# Side-chain substitutions in a minibinder against a DUF59 protein

The target is a DUF59 domain-containing protein from Micrococcales, and the sequence used may be a single domain of it. Its site spans helices and loops, mixing aromatic side chains with many acidic and a few basic ones.

Target: MTPPRTTAEPAGDERMRQLQAARDALSYVFDPELEVDLVNLGLVYGIEHDADGTIVLTLTLTTPECPLTHRIEQDIDFHLKHVVPAYRISWVWIPRWHEGLITEEGRDMLLTAGYRVSVRKFGL

Starting 63-residue minibinder: DEELIKLLLEEVKILRAIIKILQELAEEAGDEEVADIYYAMIKELRKEIKAIVKEIRKLRESQ

The predicted pose of the binder on its target:
């Protein structure tokens, strides 16, 4: 057992816990058209703290013109508002999302929804 | 195993339909505590969907 740290910065363990909790929460936020979570679609480019300790979710979408972004944001809010003290979303479009970012679990979920996924295009 | 997989796929379709209804109820609730109840139900159904998808994969891999 590692002894607890006695410095004024317990933030190292708590910051890691918050990042892990945020990622877990996003695994239950689904893209409303594809019916797969953001993590398994590869839409989460990063989760990190900014200088103020706010968690920044660097997210993208399968298309920048997604008309349902507000639903995704509401879903994120439910899952995160009681899990982390503060967060914000940074929507990015570069690098552009592509199907190779979908995890094996994400491909399984797409197949149960009746979508065909071309995994050979990316050497998988 | 094919018959079991078909039943599991049908369960996923039912869960997805229920989630769509709950999402509409959450958006129309007007009260944050009520909306949170619907989102909590949605979260549990999404957990179930993920578990079913994993089971389907296991069944297909065992063939």
């Amino acid at each position: 057992m590692t002894p607890p740290r006695t410095t004024a910065e317990p933030a190292g363990d708590e910051r890691m816990r918050q990042l892990q909790a945020a990622r877990d929460a996003l695994s239950y936020v689904f893209d409303p058209e594809l019916e797969v979570d953001l993590v398994n679609l590869g839409l989460v480019y990063g989760i990190e703290h900014d200088a103020d300790g706010t968690i920044v979710l660097t997210l993208t979408l399968t298309t920048p013109e997604c008309p349902l972004t507000h639903r995704i944001e509401q879903d994120i809010d439910f899952h995160l508002k009681h899990v982390v003290p503060a967060y914000r979303i940074s929507w990015v479009w570069i690098p552009r999302w592509h199907e190779g970012l979908i995890t094996e679990e994400g491909r399984d979920m797409l197949l149960t929804a009746g979508y065909r996924v071309s995994v050979r295009k990316f050497g998988l | 195993d094919e018959e079991l997989i078909k039943l599991l796929l049908e369960e996923v379709k039912i869960l997805r339909a229920i989630i769509k209804i709950l999402q509409e109820l959450a958006e129309e609730a007007g009260d944050e505590e009520v909306a949170d109840i619907y989102y909590a139900m949605i979260k549990e159904l999404r957990k179930e969907i993920k578990a079913i998808v994993k089971e389907i994969r296991k069944l297909r891999e065992s063939q």

All structures are modelled, and all binding effects are predicted from them, not measured. Each mutant is compared with its parent, the best design so far. Substitutions are always in the binder.

## 1. Asp36 to Ile

Asp36, in helix 2, lies against target Phe78 and forms a salt bridge with target Lys81. The mutant's interface is predicted to bind worse. Ile keeps the ring contact but cannot pair with the lysine, which probably explains the loss.

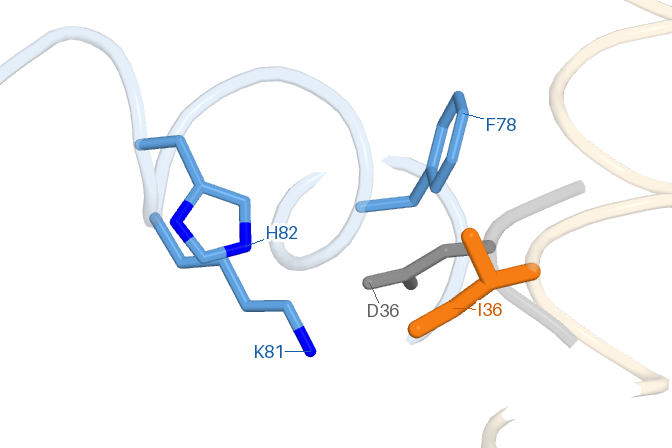
Asp36 to Ile near target Phe78, Lys81 and His82, with the old side chain gray, the new one orange and target residues blue. Throughout, dashed lines are the polar contacts of just the one model drawn; the text counts only contacts that most of the models share.

## 2. Arg57 to Asn

Arg57, late in helix 2, forms salt bridges with target Glu104 and Asp108. Relative to the parent, Asn makes a far poorer predicted binder. It touches only Asp108 and is apparently too short and neutral for this acidic pair.

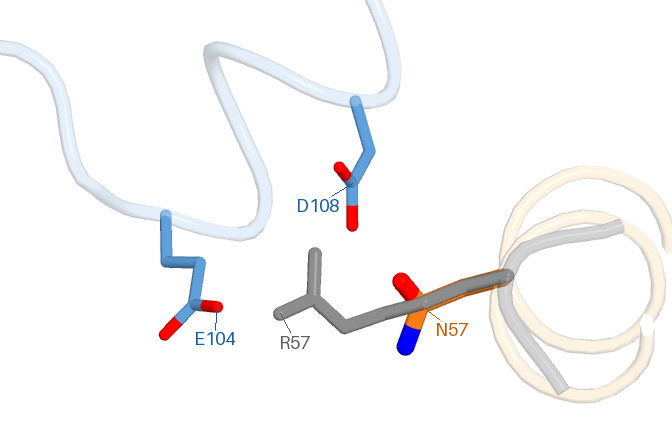
Arg57 to Asn near target Glu104 and Asp108.

## 3. Glu27 to Lys

Glu27, in helix 1, forms a salt bridge with target Arg71. Against the parent, the mutant ranks far lower for predicted binding. It cannot be placed reliably on the target, plausibly because charge reversal turns attraction into repulsion.

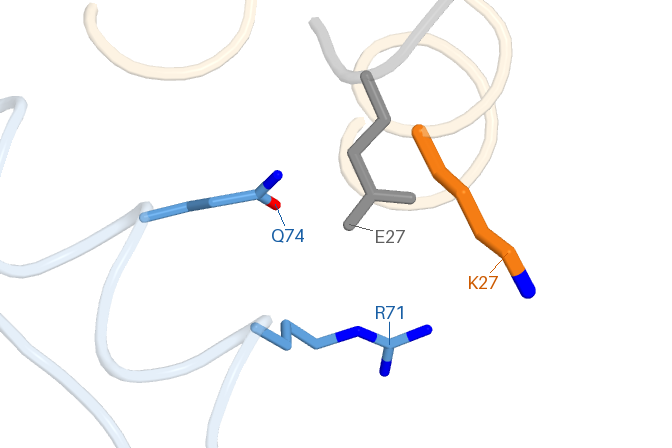
Glu27 to Lys near target Arg71 and Gln74.

## 4. Arg57 to Phe

Phe replaces the arginine that bridges target Glu104 and Asp108. According to the model, this likely diminishes binding greatly. The binder sits differently, with Phe57 against target Phe30, Pro32 and Glu35. As with Asn, losing the positive charge seems to remove an anchor.

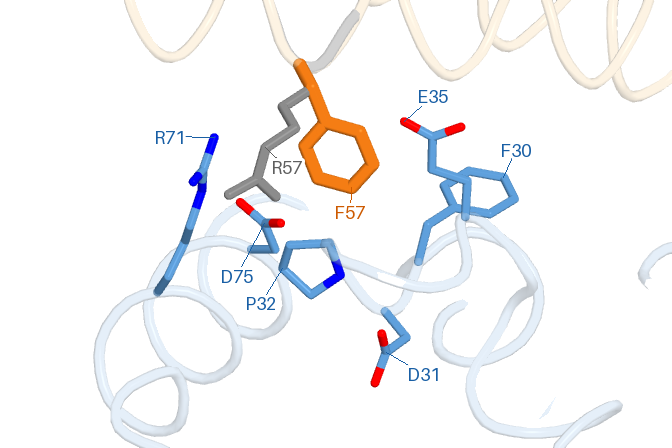
Arg57 to Phe, with the parent laid onto the mutant's pose, showing target Phe30, Asp31, Pro32, Glu35, Arg71 and Asp75.

## 5. Glu32 to Phe

Glu32, early in helix 2, pairs with target Lys81. For this mutant, the modelled interface binds worse. Phe finds no consistent partner, so a salt bridge appears to be given up for nothing.

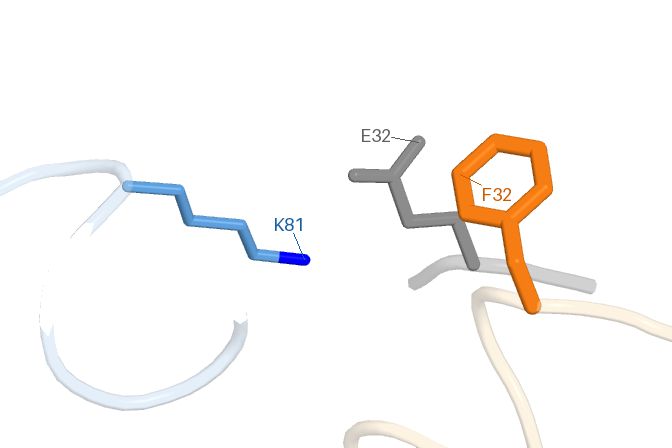
Glu32 to Phe near target Lys81.

## 6. Lys54 to Arg

Lys54, in helix 2, only grazes target Glu105. Arg makes the design a better predicted binder than the parent. It forms a salt bridge with Glu105, probably helped by its longer reach and broad guanidinium group. Arg54 is carried forward.

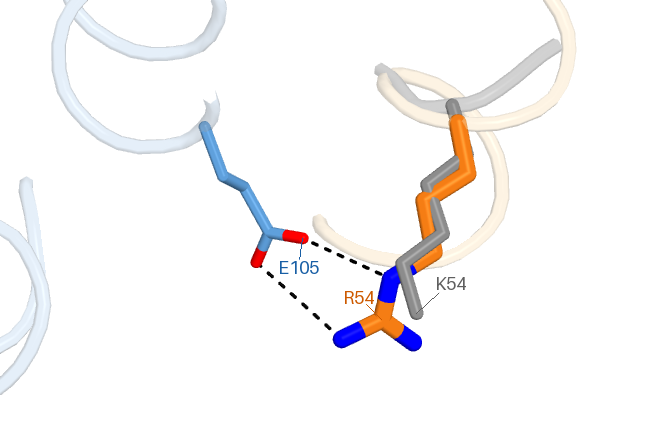
Lys54 to Arg near target Glu105.

## 7. Arg46 to Gln

Arg46, midway along helix 2, hydrogen-bonds to the backbone of target Tyr28, rests on target Phe30 and pairs with target Asp75. The mutant ranks far below the parent for predicted binding. Gln merely touches Tyr28, and binder Lys50 loses its contact with that ring. Arginine's length and charge together seem to hold this region in place.

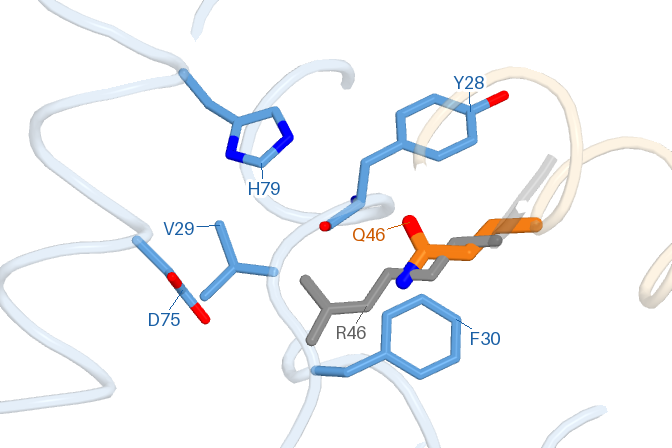
Arg46 to Gln near target Tyr28, Val29, Phe30, Asp75 and His79.

## 8. Arg46 to Thr and Lys50 to Ile

Arg46 engages target Tyr28, Phe30 and Asp75. Lys50, one turn along, hydrogen-bonds to the target's Ser27 backbone, pairs with its Asp37 and touches its Tyr28, Phe30 and Met109. The model indicates that the substitutions likely weaken binding severely. No dependable placement emerges. Short, uncharged side chains cannot reproduce the salt bridges, though neither substitution can be singled out.

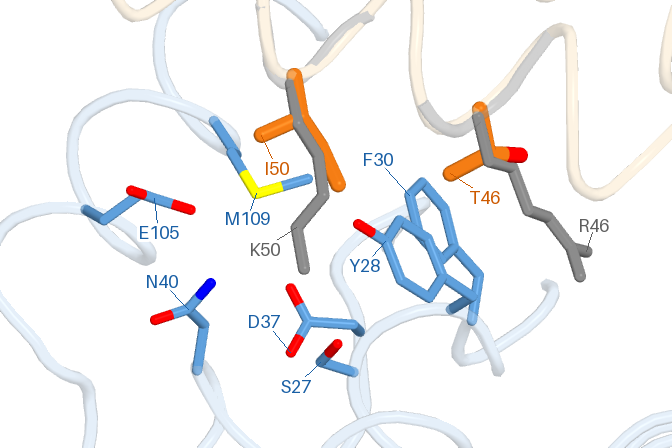
Arg46 to Thr and Lys50 to Ile, laid onto the parent's pose, near target Ser27, Tyr28, Phe30, Asp37 and Met109.

## 9. Lys43 to Tyr

Lys43, in helix 2, lies against target Tyr28, Phe78 and His79 without a salt bridge. The mutant's interface is predicted to bind better. Tyr contacts Tyr28 and His79, and its flat ring plausibly suits these aromatic neighbours better than a flexible, charged chain. Tyr43 is carried forward.

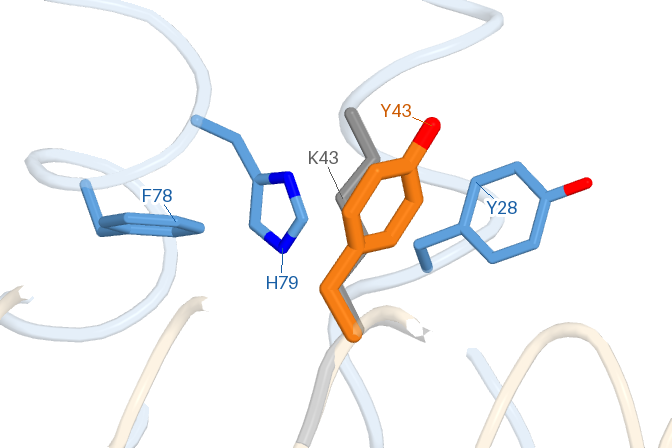
Lys43 to Tyr near target Tyr28, Phe78 and His79.

## 10. Val12 to Gln and Lys20 to Arg

In helix 1, Val12 brushes target Thr112 and Lys20 pairs with target Glu35. Together, the substitutions make a better predicted binder than the parent. Gln12 rests on Thr112 and hydrogen-bonds to its backbone, while binder Arg16 loses its own bond to that backbone. Arg20 retains the salt bridge. Either substitution could account for the gain, and both are carried forward.

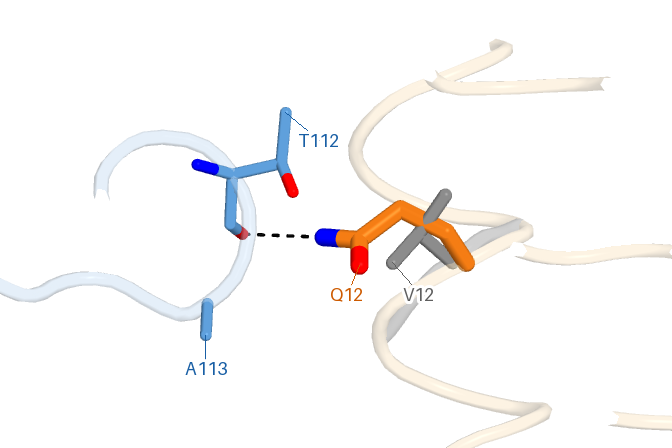
Val12 to Gln near target Thr112 and Ala113.

## 11. Lys50 to Arg

Lys50 bonds to the target's Ser27 backbone, pairs with its Asp37 and touches its Tyr28 and Met109. Against the parent, the mutant ranks lower for predicted binding. Arg keeps the backbone bond and salt bridge and adds hydrogen bonds to Ser27 and Tyr28, but fits less closely against Asp37 and Met109. The contacts do not clearly explain the decline.

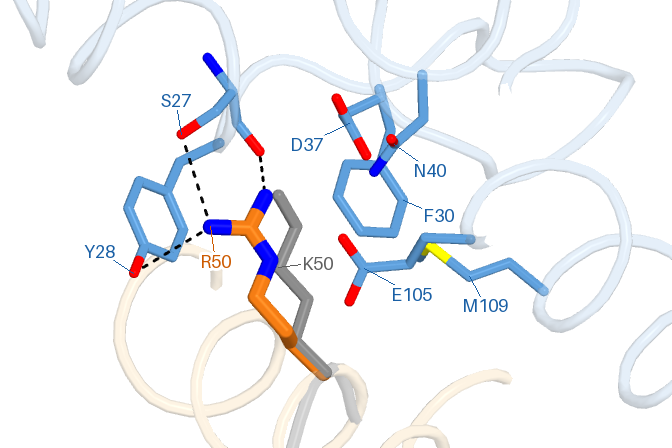
Lys50 to Arg near target Ser27, Tyr28, Asp37 and Met109.

## 12. Gln12 to Val and Tyr43 to Phe

Gln12 bonds to the backbone of target Thr112, and Tyr43 contacts target Tyr28 and His79. By the model, the substitutions likely have little effect on binding. Phe keeps both ring contacts, and Val scarcely reaches Thr112, but binder Arg16 regains its backbone bond there. Unless the effects cancel, neither Gln12 nor the Tyr43 hydroxyl seems essential. The parent is retained.

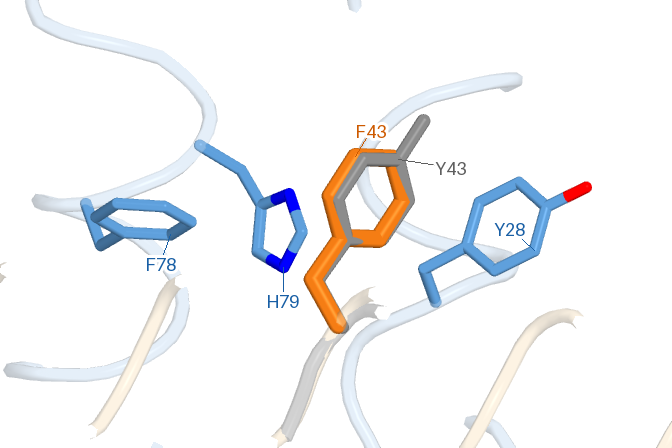
Tyr43 to Phe near target Tyr28, Phe78 and His79.

## 13. Arg16 to Gln and Tyr39 to His

Arg16, in helix 1, binds the target's Glu35 through side chain and backbone, hydrogen-bonds to its Thr112 and touches its Ala113. Tyr39, in helix 2, hydrogen-bonds to target Gln74 and lies against target Asp75 and Phe78. For this mutant, the modelled interface binds worse. Gln16 only touches Glu35, His39 only Phe78, and binder Gln12 loses its backbone bond. Both replacements are shorter, and either could be responsible.

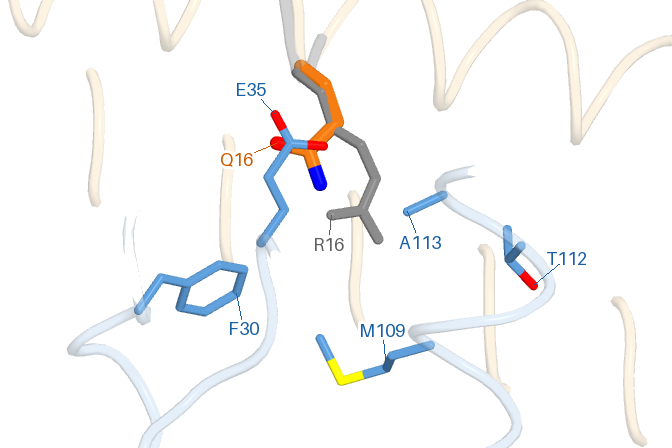
Arg16 to Gln near target Phe30, Glu35, Met109, Thr112 and Ala113.

## 14. Lys50 to Glu and Arg54 to Ala

Lys50 and Arg54 pair with target Asp37 and Glu105, respectively. The substitutions make a far poorer predicted binder than the parent. Its position on the target becomes uncertain. Removing positive charge while introducing an acid beside Asp37 is the probable cause, although the effects are not separated.

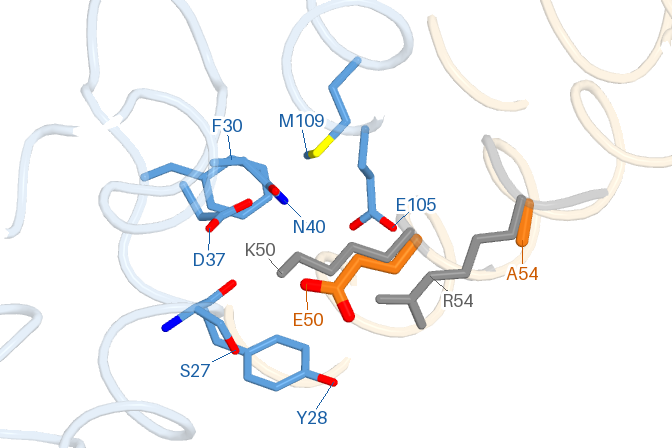
Lys50 to Glu and Arg54 to Ala, laid onto the parent's pose, near target Ser27, Tyr28, Asp37 and Glu105.

## 15. Leu9 to Tyr

Leu9, early in helix 1, rests against target Thr112. The mutant ranks about level with the parent for predicted binding. Tyr makes the same contact, so its extra bulk apparently adds nothing. Leu9 stays.

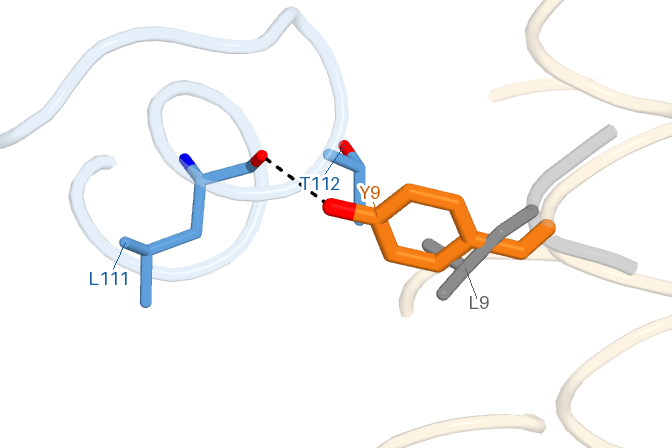
Leu9 to Tyr near target Leu111 and Thr112.

## 16. Tyr39 to Val and Arg57 to Lys

Tyr39 engages target Gln74, Asp75 and Phe78, while Arg57 bridges target Glu104 and Asp108. The model suggests that the substitutions likely reduce binding sharply. Val still touches Gln74 and Phe78 but loses the hydrogen bond and the Asp75 contact. Lys keeps both salt bridges but lies less snugly against Glu104. The cost may come from either position.

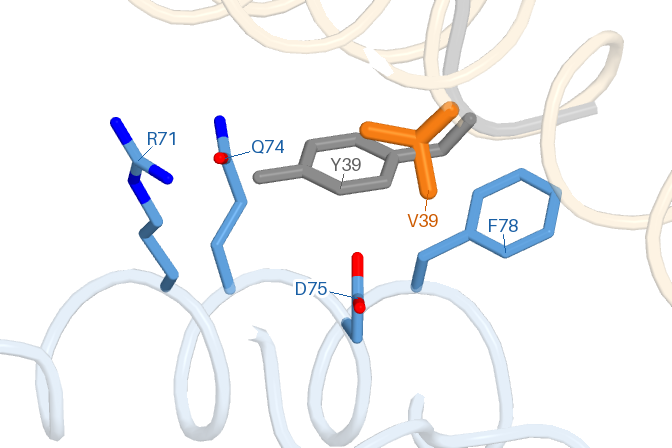
Tyr39 to Val near target Arg71, Gln74, Asp75 and Phe78.

## 17. Leu9 to Glu

Glu replaces the leucine beside target Thr112. The mutant's interface is predicted to bind about as well as the parent's. Glu hardly reaches Thr112, which, together with the Tyr result, suggests that this contact contributes little. Leu9 again stays.

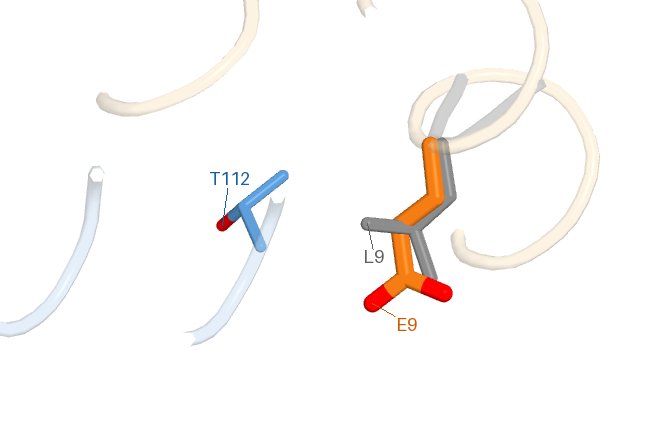
Leu9 to Glu near target Thr112.

## 18. Gln23 to Asn and Arg46 to Pro

Gln23, in helix 1, skims target Arg71, and Arg46 engages target Tyr28, Phe30 and Asp75. Relative to the parent, the mutant is a far poorer predicted binder. Asn23 hydrogen-bonds to Arg71, and binder Ile19 and Ile49 now meet Phe30. Pro46 touches both rings but loses the backbone bond and salt bridge, and binder Glu32 parts from target Lys81. Proline can also distort a helix. Earlier results make position 46 the likelier cause, though it is not isolated here.

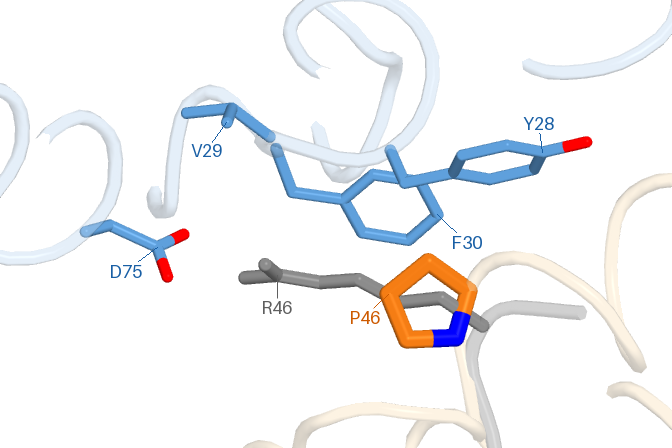
Arg46 to Pro near target Tyr28, Val29, Phe30 and Asp75.

## What the predictions favor

The best design is mutant 10, which carries Val12 to Gln, Lys20 to Arg, Lys43 to Tyr and Lys54 to Arg. Its interface is modelled with confidence, and its predicted binding is far better than the starting design's.

Final sequence: DEELIKLLLEEQKILRAIIRILQELAEEAGDEEVADIYYAMIYELRKEIKAIVREIRKLRESQ

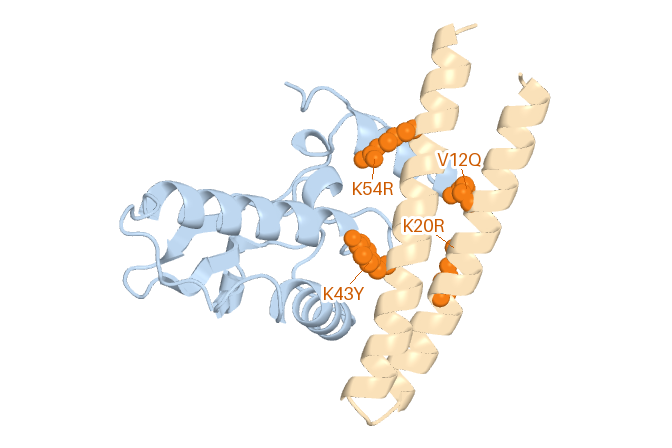
The final complex, with the target pale blue, the binder pale orange and side chains that differ from the start as orange spheres.

The predictions favor long, positive side chains facing the target's acids: Arg46 at Asp75 and the Tyr28 backbone, Lys50 at Asp37, Arg54 at Glu105, and Arg57 at Glu104 and Asp108. Arg and Lys are not interchangeable, since position 54 prefers Arg and position 50 Lys. Binder Arg16 and Arg20 pair with target Glu35, though they are tested only alongside other substitutions.

The target's basic residues call for acids, with Glu27 facing Arg71, and Glu32 and Asp36 facing Lys81. Its aromatic patch favors a ring at binder position 43 and probably Tyr at 39. Position 9, and perhaps 12, tolerates variation.

The predictions argue against reversing paired charges, trading salt bridges for hydrophobic side chains, and replacing Arg46 or Arg57 with neutral residues.